# Interface mutations in a minibinder against an XRE family transcriptional regulator

The target was a bacterial XRE family transcriptional regulator, possibly a single domain of it. Its largely helical site combined a glutamate-rich patch with a mostly nonpolar C-terminal surface.

Target sequence: MQVHTEPETLGKIIKAARQRSELTMEELAERIGITERYLYRIENEGKKPSYDILYKLIRELSISPDLIFYPEKPSKESEVENLIRMLYTCDERSLEVVKATAKALIGTASEK

Starting 91-residue, three-helix binder: SLEKRVARLVKRLIRLFAKFAPVAKKNPKKGKKYNKDAIRILIFLINILKLVNEAMATKDPKKKARYIRKLKRKLDKAERKIDAFEKKVNQ

Structure prediction before any mutation:
Amino acid sequence: MQVHTEPETLGKIIKAARQRSELTMEELAERIGITERYLYRIENEGKKPSYDILYKLIRELSISPDLIFYPEKPSKESEVENLIRMLYTCDERSLEVVKATAKALIGTASEK
Amino acid sequence: SLEKRVARLVKRLIRLFAKFAPVAKKNPKKGKKYNKDAIRILIFLINILKLVNEAMATKDPKKKARYIRKLKRKLDKAERKIDAFEKKVNQ
Repeated sequence: MQVHTEPETLGKIIKAARQRSELTMEELAERIGITERYLYRIENEGKKPSYDILYKLIRELSISPDLIFYPEKPSKESEVENLIRMLYTCDERSLEVVKATAKALIGTASEK
Repeated sequence: SLEKRVARLVKRLIRLFAKFAPVAKKNPKKGKKYNKDAIRILIFLINILKLVNEAMATKDPKKKARYIRKLKRKLDKAERKIDAFEKKVNQ
């Protein structure tokens, strides 16, 4: 049983997701409504976030729940899966931009 | 506007997808590399679009100006990422 490493594992997951999103700690902390110091402690010092803060972090960074709740499971998540998860939280305006982009990518040869 | 700049960069990235599609059919390993790189850039651009939406919703002029400066730097970075990717695709 590896209970002693869960807070550190969570912090590493959050840090990797933030870095992959190319967000600074300042930017993420501002979005979540916490201080940079508190975020630093979560990422690097094993501080356990409250449920509300964890919820915001997961959604803002599009983190897969499996990484948090099923760490034993092999993770081979592709960048496509990450993108799809990100789209669930986009507002309608952002989704319309992504839809237009995807339609162009799929290649409707009869373009207007 | 910043939204139009994001859209232009996304369209440019999509054109590069179409350009390397024949290469990916003949060399699936190279195609997977290009797809991975391109999707990472797309994710970066979507995150920029979210920040644009936040900046447009911001009423405090000083805070809004700070957002816009950050966005311009991020868009410059996105353009450099696309330039580098284009060089890879063109050999």

All structures and binding changes were predicted computationally, and none was measured. Each variant was made from the best design so far, and only improvements were carried forward. Residues belong to the binder unless marked as the target's.

## 1. p.Phe17Ser and p.Lys36Ile

Phe17 in helix 1 rested on target Leu105, and Lys36 in helix 2 grazed target Glu79. Against the starting design, these mutations were predicted to leave a poorer binder. No reliable pose emerged, but loss of the ring's nonpolar contact may have contributed.

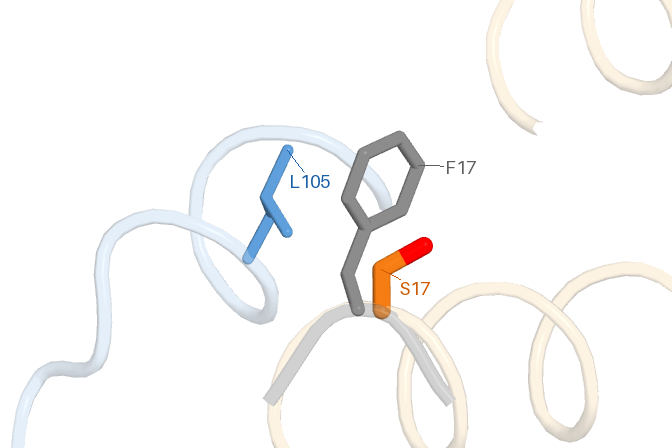
p.Phe17Ser overlaid on the earlier pose near target Leu105, with the old side chain gray, the new one orange and the target blue. The close-ups each come from a single predicted structure, whose polar contacts are dashed; the text goes by what most predictions agree on, which may be fewer bonds.

## 2. p.Arg40Asn and p.Ile43Met

In helix 2, Arg40 formed a salt bridge with target Glu79, and Ile43 touched target Asn82, Leu83 and Met86. Binding was expected to stay level with the best design so far. The pose was uncertain, although the result suggested that this bridge was dispensable.

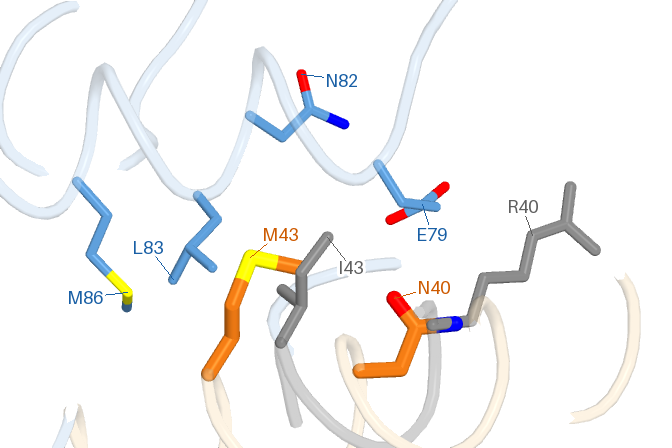
p.Arg40Asn and p.Ile43Met with target Glu79, Asn82, Leu83 and Met86.

## 3. p.Glu3Lys and p.Ile46Gln

Glu3 in helix 1 brushed target Arg93, while Ile46 in helix 2 lay against target Met86 and Val98. The variant was expected to bind more weakly than the best design so far. It could not be placed reliably; an amide in a nonpolar patch or a lysine near arginine could each have been unfavorable.

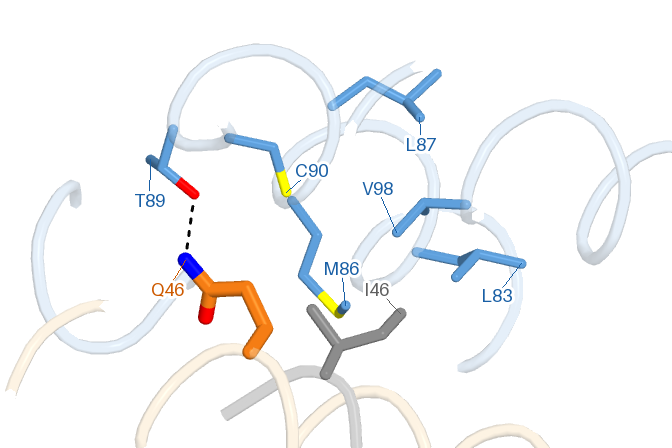
p.Ile46Gln with target Met86, Leu87 and Val98.

## 4. p.Tyr67Gln and p.Lys70Arg

In helix 3, Tyr67 scarcely reached target Glu30, and Lys70 paired with target Glu26. According to the prediction, the variant bound about as well as the best design so far. Gln67 made no stable contact. Arg70 bridged target Glu26 and Glu30, but Lys63 lost its bridge to the latter, suggesting an even trade.

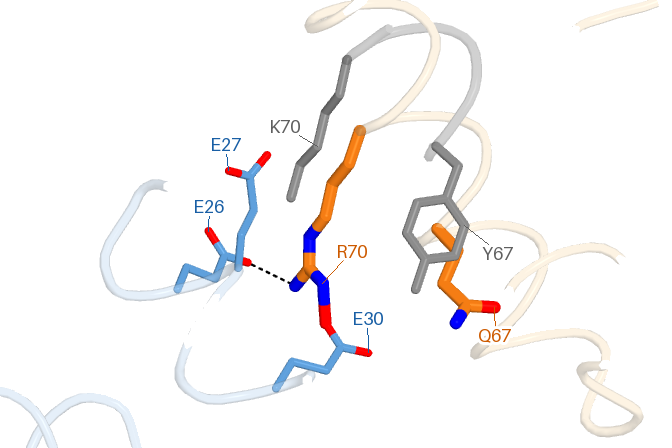
p.Tyr67Gln and p.Lys70Arg with target Glu26, Glu27 and Glu30.

## 5. p.Lys36Asn and p.Ile39Gln

Both helix 2 residues met target Glu79, Lys36 lightly and Ile39 closely. The mutations produced weaker predicted binding. No dependable pose was obtained, so lost isoleucine packing remained only a possible cause.

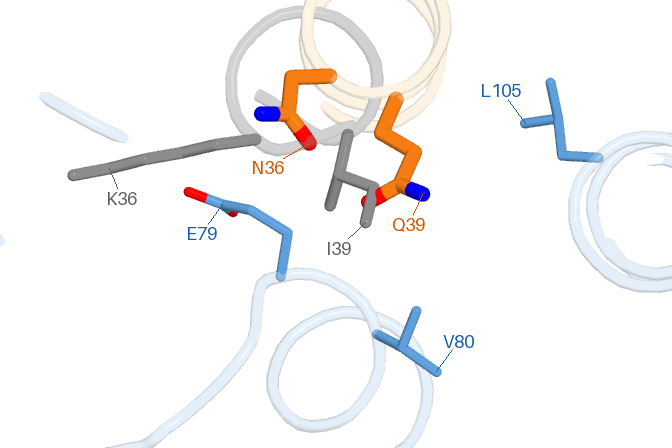
p.Lys36Asn and p.Ile39Gln with target Glu79, Val80 and Leu105.

## 6. p.Leu49Trp and p.Lys63Tyr

Leu49 in helix 2 touched target Val97, and Lys63 in helix 3 paired with target Glu30. Against the best design so far, the mutations were predicted to leave a poorer binder. The pose was unresolved; crowding by tryptophan and loss of the charge pair were both plausible reasons.

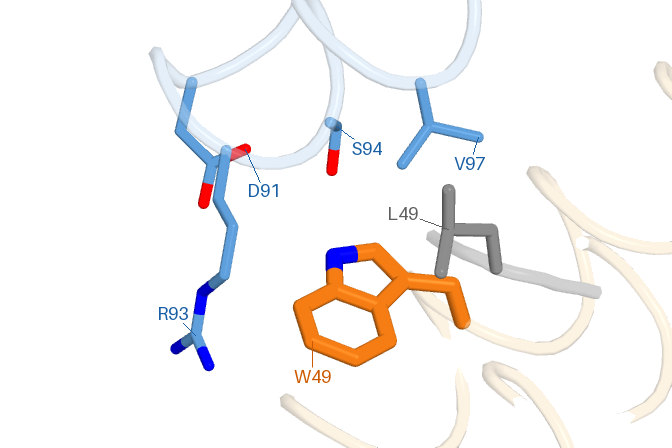
p.Leu49Trp with target Asp91, Arg93, Ser94 and Val97.

## 7. p.Glu54Tyr and p.Lys70Trp

Glu54 in helix 2 and Lys70 in helix 3 formed salt bridges with target Arg31 and Glu26, respectively. Binding was expected to increase greatly relative to the best design so far, and both mutations were carried forward.

Tyr54 lay against target Arg31 and Glu60, hydrogen-bonding to the latter, while Trp70 covered target Glu26, Glu27 and Glu30. Elsewhere, Ala38 reached target Leu105 and Lys50 bonded to target Thr89. Rings lying on the carbon stems of charged side chains probably offered more than exposed salt bridges, although neither mutation was tested alone.

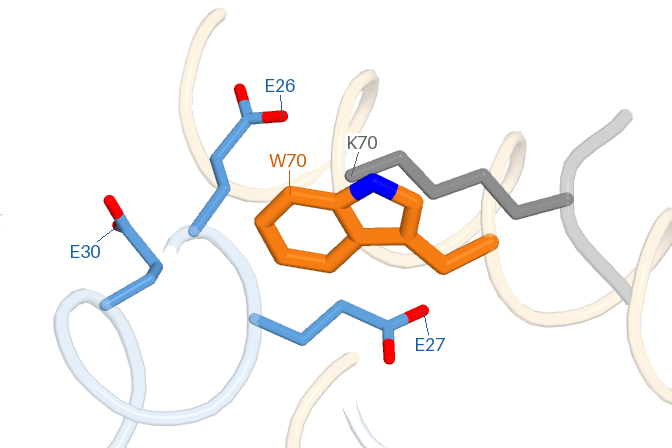
p.Lys70Trp with target Glu26, Glu27 and Glu30.

## 8. p.Lys50Arg and p.Tyr54Phe

In helix 2, Lys50 hydrogen-bonded to target Thr89, and Tyr54 to target Glu60. The variant was expected to bind about as tightly as the best design so far. Arg50 kept its bond and added one to the target Glu60 backbone, while Phe54 touched target Glu30 and Arg31. The tyrosine hydroxyl seemed either dispensable or compensated for.

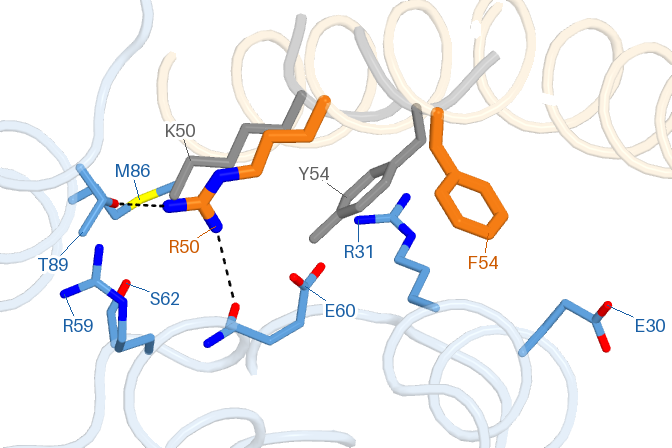
p.Lys50Arg and p.Tyr54Phe with target Glu30, Arg31, Glu60 and Thr89.

## 9. p.Ala18Lys and p.Asn47Ser

Ala18 in helix 1 skimmed target Ala104, and Asn47 in helix 2 brushed target Ser21, Arg31 and Met86. According to the prediction, the variant bound much like the best design so far. Lys18 leaned on target Ala104 and Ser47 had no lasting contact, consistent with minor roles for the original residues.

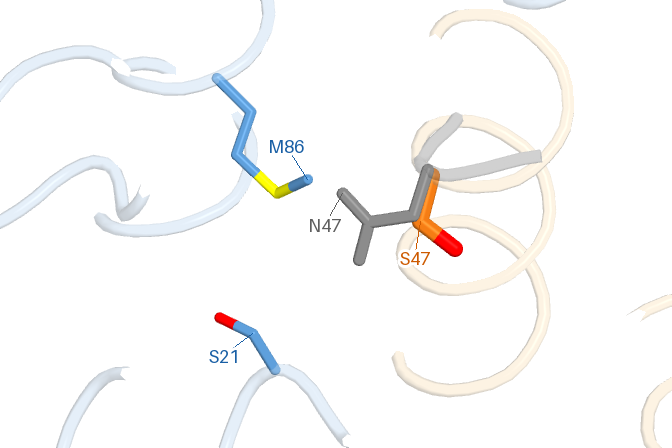
p.Asn47Ser with target Ser21 and Met86.

## 10. p.Arg40Thr and p.Lys81His

Arg40 paired with target Glu79, and Lys81 in helix 3 with target Glu22. The mutations produced weaker predicted binding. Both salt bridges disappeared, and Ile43 lost contact with target Leu83. Since variant 2 tolerated replacing Arg40, the loss of Lys81 or the combined losses may have mattered more.

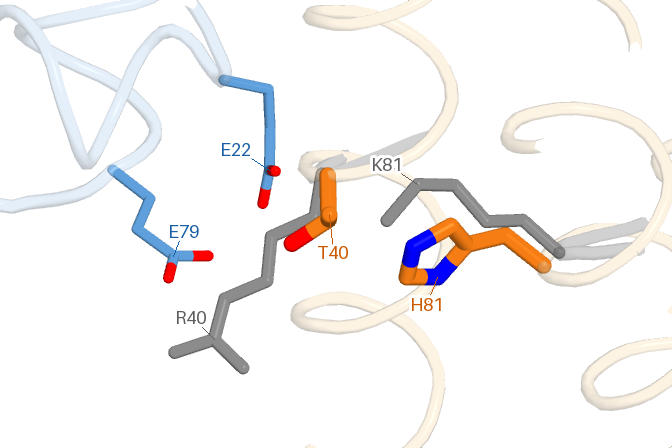
p.Arg40Thr and p.Lys81His with target Glu22 and Glu79.

## 11. p.Ile14Lys and p.Asn35Met

Ile14 in helix 1 sat against target Ala100 and Thr101, and Asn35 in helix 2 grazed target Leu105. Against the best design so far, binding was predicted to be essentially unchanged. Lys14 kept both contacts, presumably through its carbon chain, and Met35 settled on target Leu105.

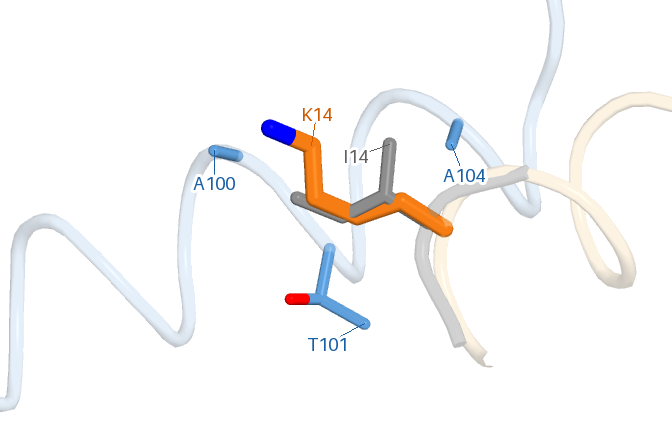
p.Ile14Lys with target Ala100, Thr101 and Ala104.

## 12. p.Ile14Arg and p.Ile43Gln

Ile14 touched target Ala100 and Thr101, while Ile43 contacted target Glu79, Leu83 and Met86. Binding was expected to increase relative to the best design so far, and both mutations were carried forward.

Arg14 hydrogen-bonded to target Thr101, which Leu13 and Leu42 now also touched. Gln43 bonded to the backbone and side chain of target Glu79 while retaining the nonpolar contacts. These long polar residues probably helped by adding hydrogen bonds while keeping most packing, but their separate contributions were unresolved.

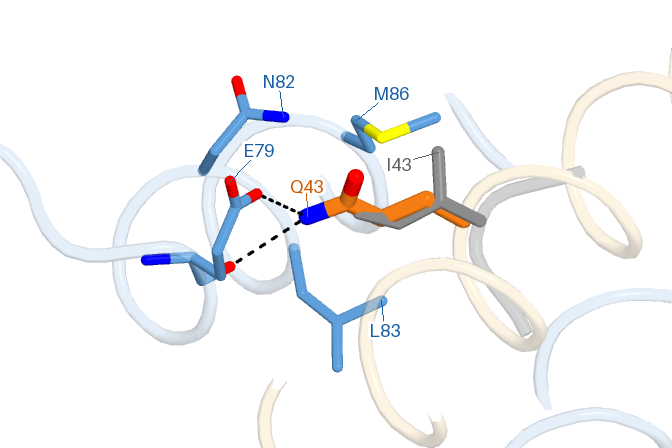
p.Ile43Gln with target Glu79, Asn82, Leu83 and Met86.

## 13. p.Leu42Tyr and p.Asn47His

Leu42 in helix 2 nestled among target Leu83, Thr101 and Ala102, while Asn47 brushed target Ser21, Arg31 and Met86. The variant was expected to bind more weakly than the best design so far. His47 bonded to target Ser21, but Tyr42 exchanged target Leu83 and Ala102 for Leu105, and helix 1 lost several contacts. The larger ring may have fitted poorly.

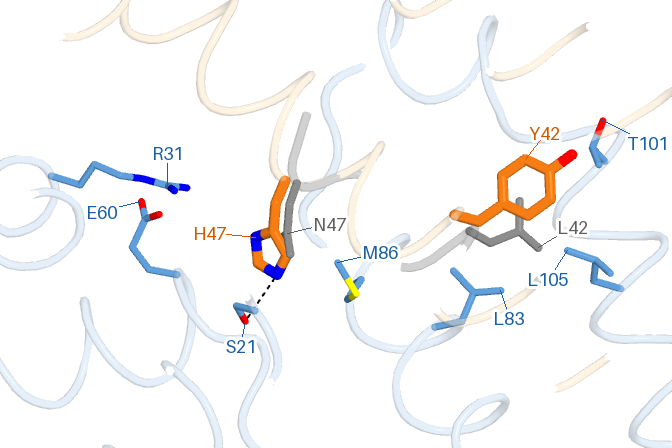
p.Leu42Tyr and p.Asn47His with target Ser21, Leu83, Met86, Thr101 and Leu105.

## 14. p.Leu49Ala and p.Arg66Tyr

Leu49 touched target Ser94 and Val97, and Arg66 in helix 3 paired with target Glu30. According to the prediction, the variant bound worse than the best design so far. Ala49 hardly reached target Ser94, while Tyr66 hydrogen-bonded to target Glu26. That bond apparently failed to offset the lost packing and salt bridge.

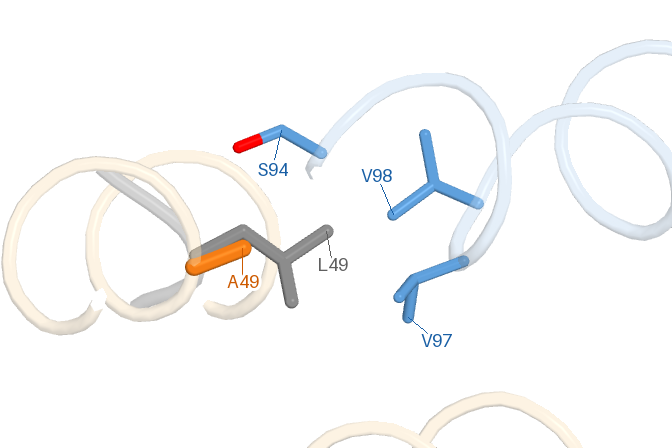
p.Leu49Ala with target Ser94, Val97 and Val98.

## 15. p.Ala21Ile and p.Lys63Arg

Ala21 in helix 1 skimmed target Ala104 through Gly107, and Lys63 paired with target Glu30. The mutations left predicted binding essentially unaltered. Arg63 preserved the bridge, and the contact of Ile21 with target Ala104 seemingly added little.

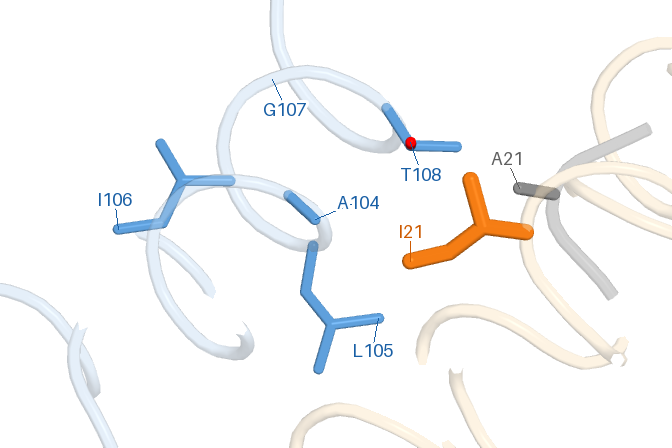
p.Ala21Ile with target Ala104 through Thr108.

## 16. p.Phe17Met and p.Leu51Tyr

Phe17 covered target Thr101, Ala104 and Leu105, while Leu51 in helix 2 grazed target Arg31. Against the best design so far, the mutations were predicted to leave a comparable binder. Met17 retained target Ala104 and Leu105, and Tyr51 met target Leu23 and Arg31. Methionine plausibly supplied much of the ring's nonpolar surface.

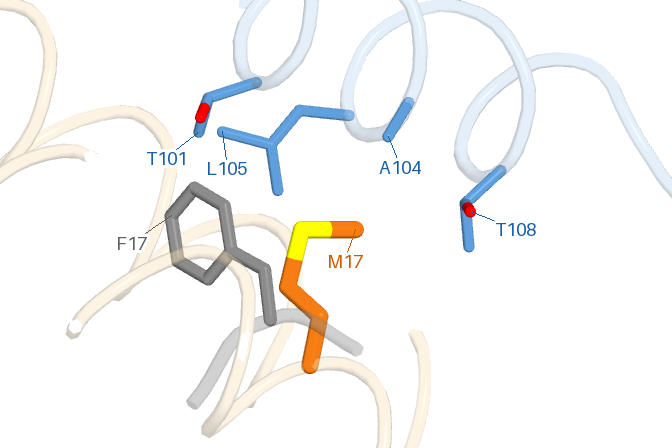
p.Phe17Met with target Thr101, Ala104 and Leu105.

## 17. p.Val10Asp and p.Arg14Gln

In helix 1, Val10 touched target Val97, and Arg14 bonded to target Thr101. Binding was expected to stay level with the best design so far. Gln14 made only slight contact, but Asp10 took over the hydrogen bond, perhaps compensating.

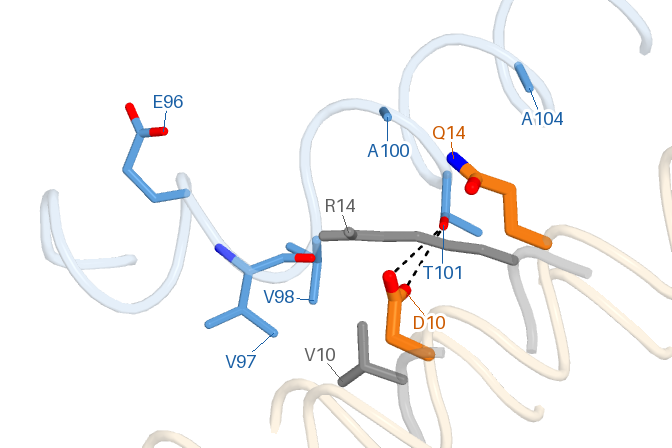
p.Val10Asp and p.Arg14Gln with target Val97, Val98, Ala100 and Thr101.

## 18. p.Ala21Ile and p.Leu45Glu

Ala21 skimmed target Ala104 through Gly107, and Leu45 in helix 2 scarcely met target Thr101. The variant was expected to bind about as tightly as the best design so far. Ile21 rested on target Ala104 and Leu105, while Glu45 only brushed target Val97 and Val98, which may explain why its charge was tolerated.

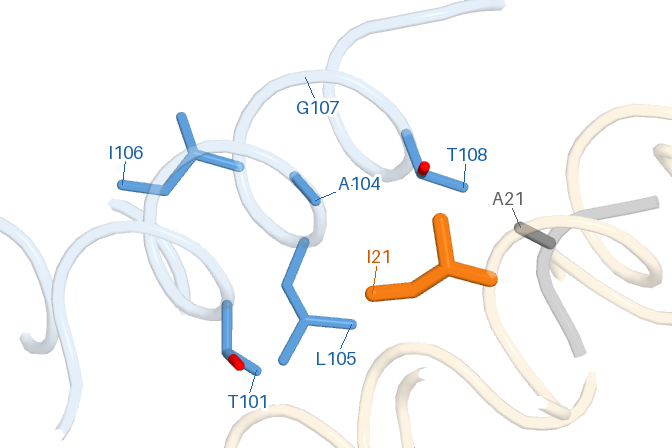
p.Ala21Ile with target Thr101 and Ala104 through Thr108.

## 19. p.Phe17Glu and p.Leu49Asn

Phe17 lay across target Thr101, Ala104 and Leu105, and Leu49 against target Ser94 and Val97. According to the prediction, the variant bound much like the best design so far. Glu17 still touched target Ala104 and Leu105 and bonded to target Thr108, while Asn49 bonded to target Ser94. These hydrogen bonds may have balanced the reduced packing.

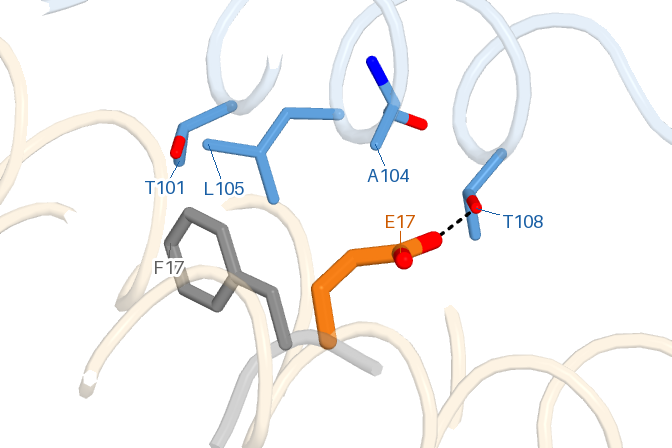
p.Phe17Glu with target Thr101, Ala104, Leu105 and Thr108.

## Final design and target preferences

Variant 12 was best overall, carrying p.Ile14Arg, p.Ile43Gln, p.Glu54Tyr and p.Lys70Trp. It was predicted to bind far better than the start, through a confidently modelled interface.

Final sequence: SLEKRVARLVKRLRRLFAKFAPVAKKNPKKGKKYNKDAIRILQFLINILKLVNYAMATKDPKKKARYIRWLKRKLDKAERKIDAFEKKVNQ

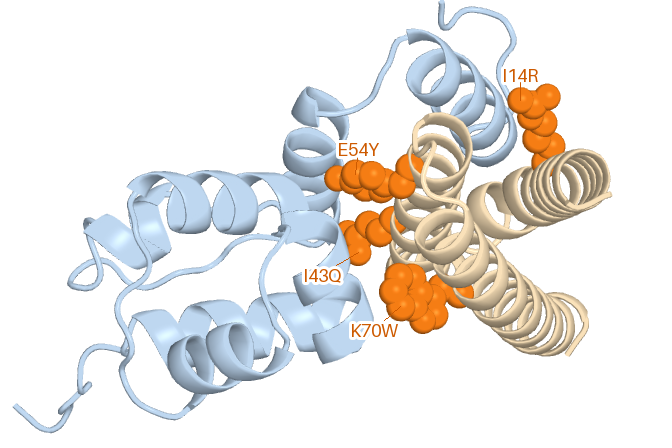
The final complex, with the target pale blue, the binder pale orange and side chains differing from the start as orange spheres.

The predictions favored an aliphatic core of Ile39, Leu42 and Ile46 against the surface around target Leu83, Met86 and Val98. Beside it, they favored long side chains that both packed and hydrogen-bonded: Gln43 at target Glu79 and, more replaceably, Arg14 at target Thr101. At the charged patch, they favored aromatic residues at positions 54 and 70, flanked by basic residues at 63, 66, 74, 77 and 81 facing target Glu22, Glu27 and Glu30. Positions 17 and 49 accepted nonpolar residues or polar ones that found a hydrogen-bond partner.

Because all mutations came in pairs, individual assignments remained tentative. The predictions argued against serine at 17, glutamine at 39 or 46, tyrosine at 42, alanine or tryptophan at 49, and removal of positive charge at 36, 63, 66 or 81.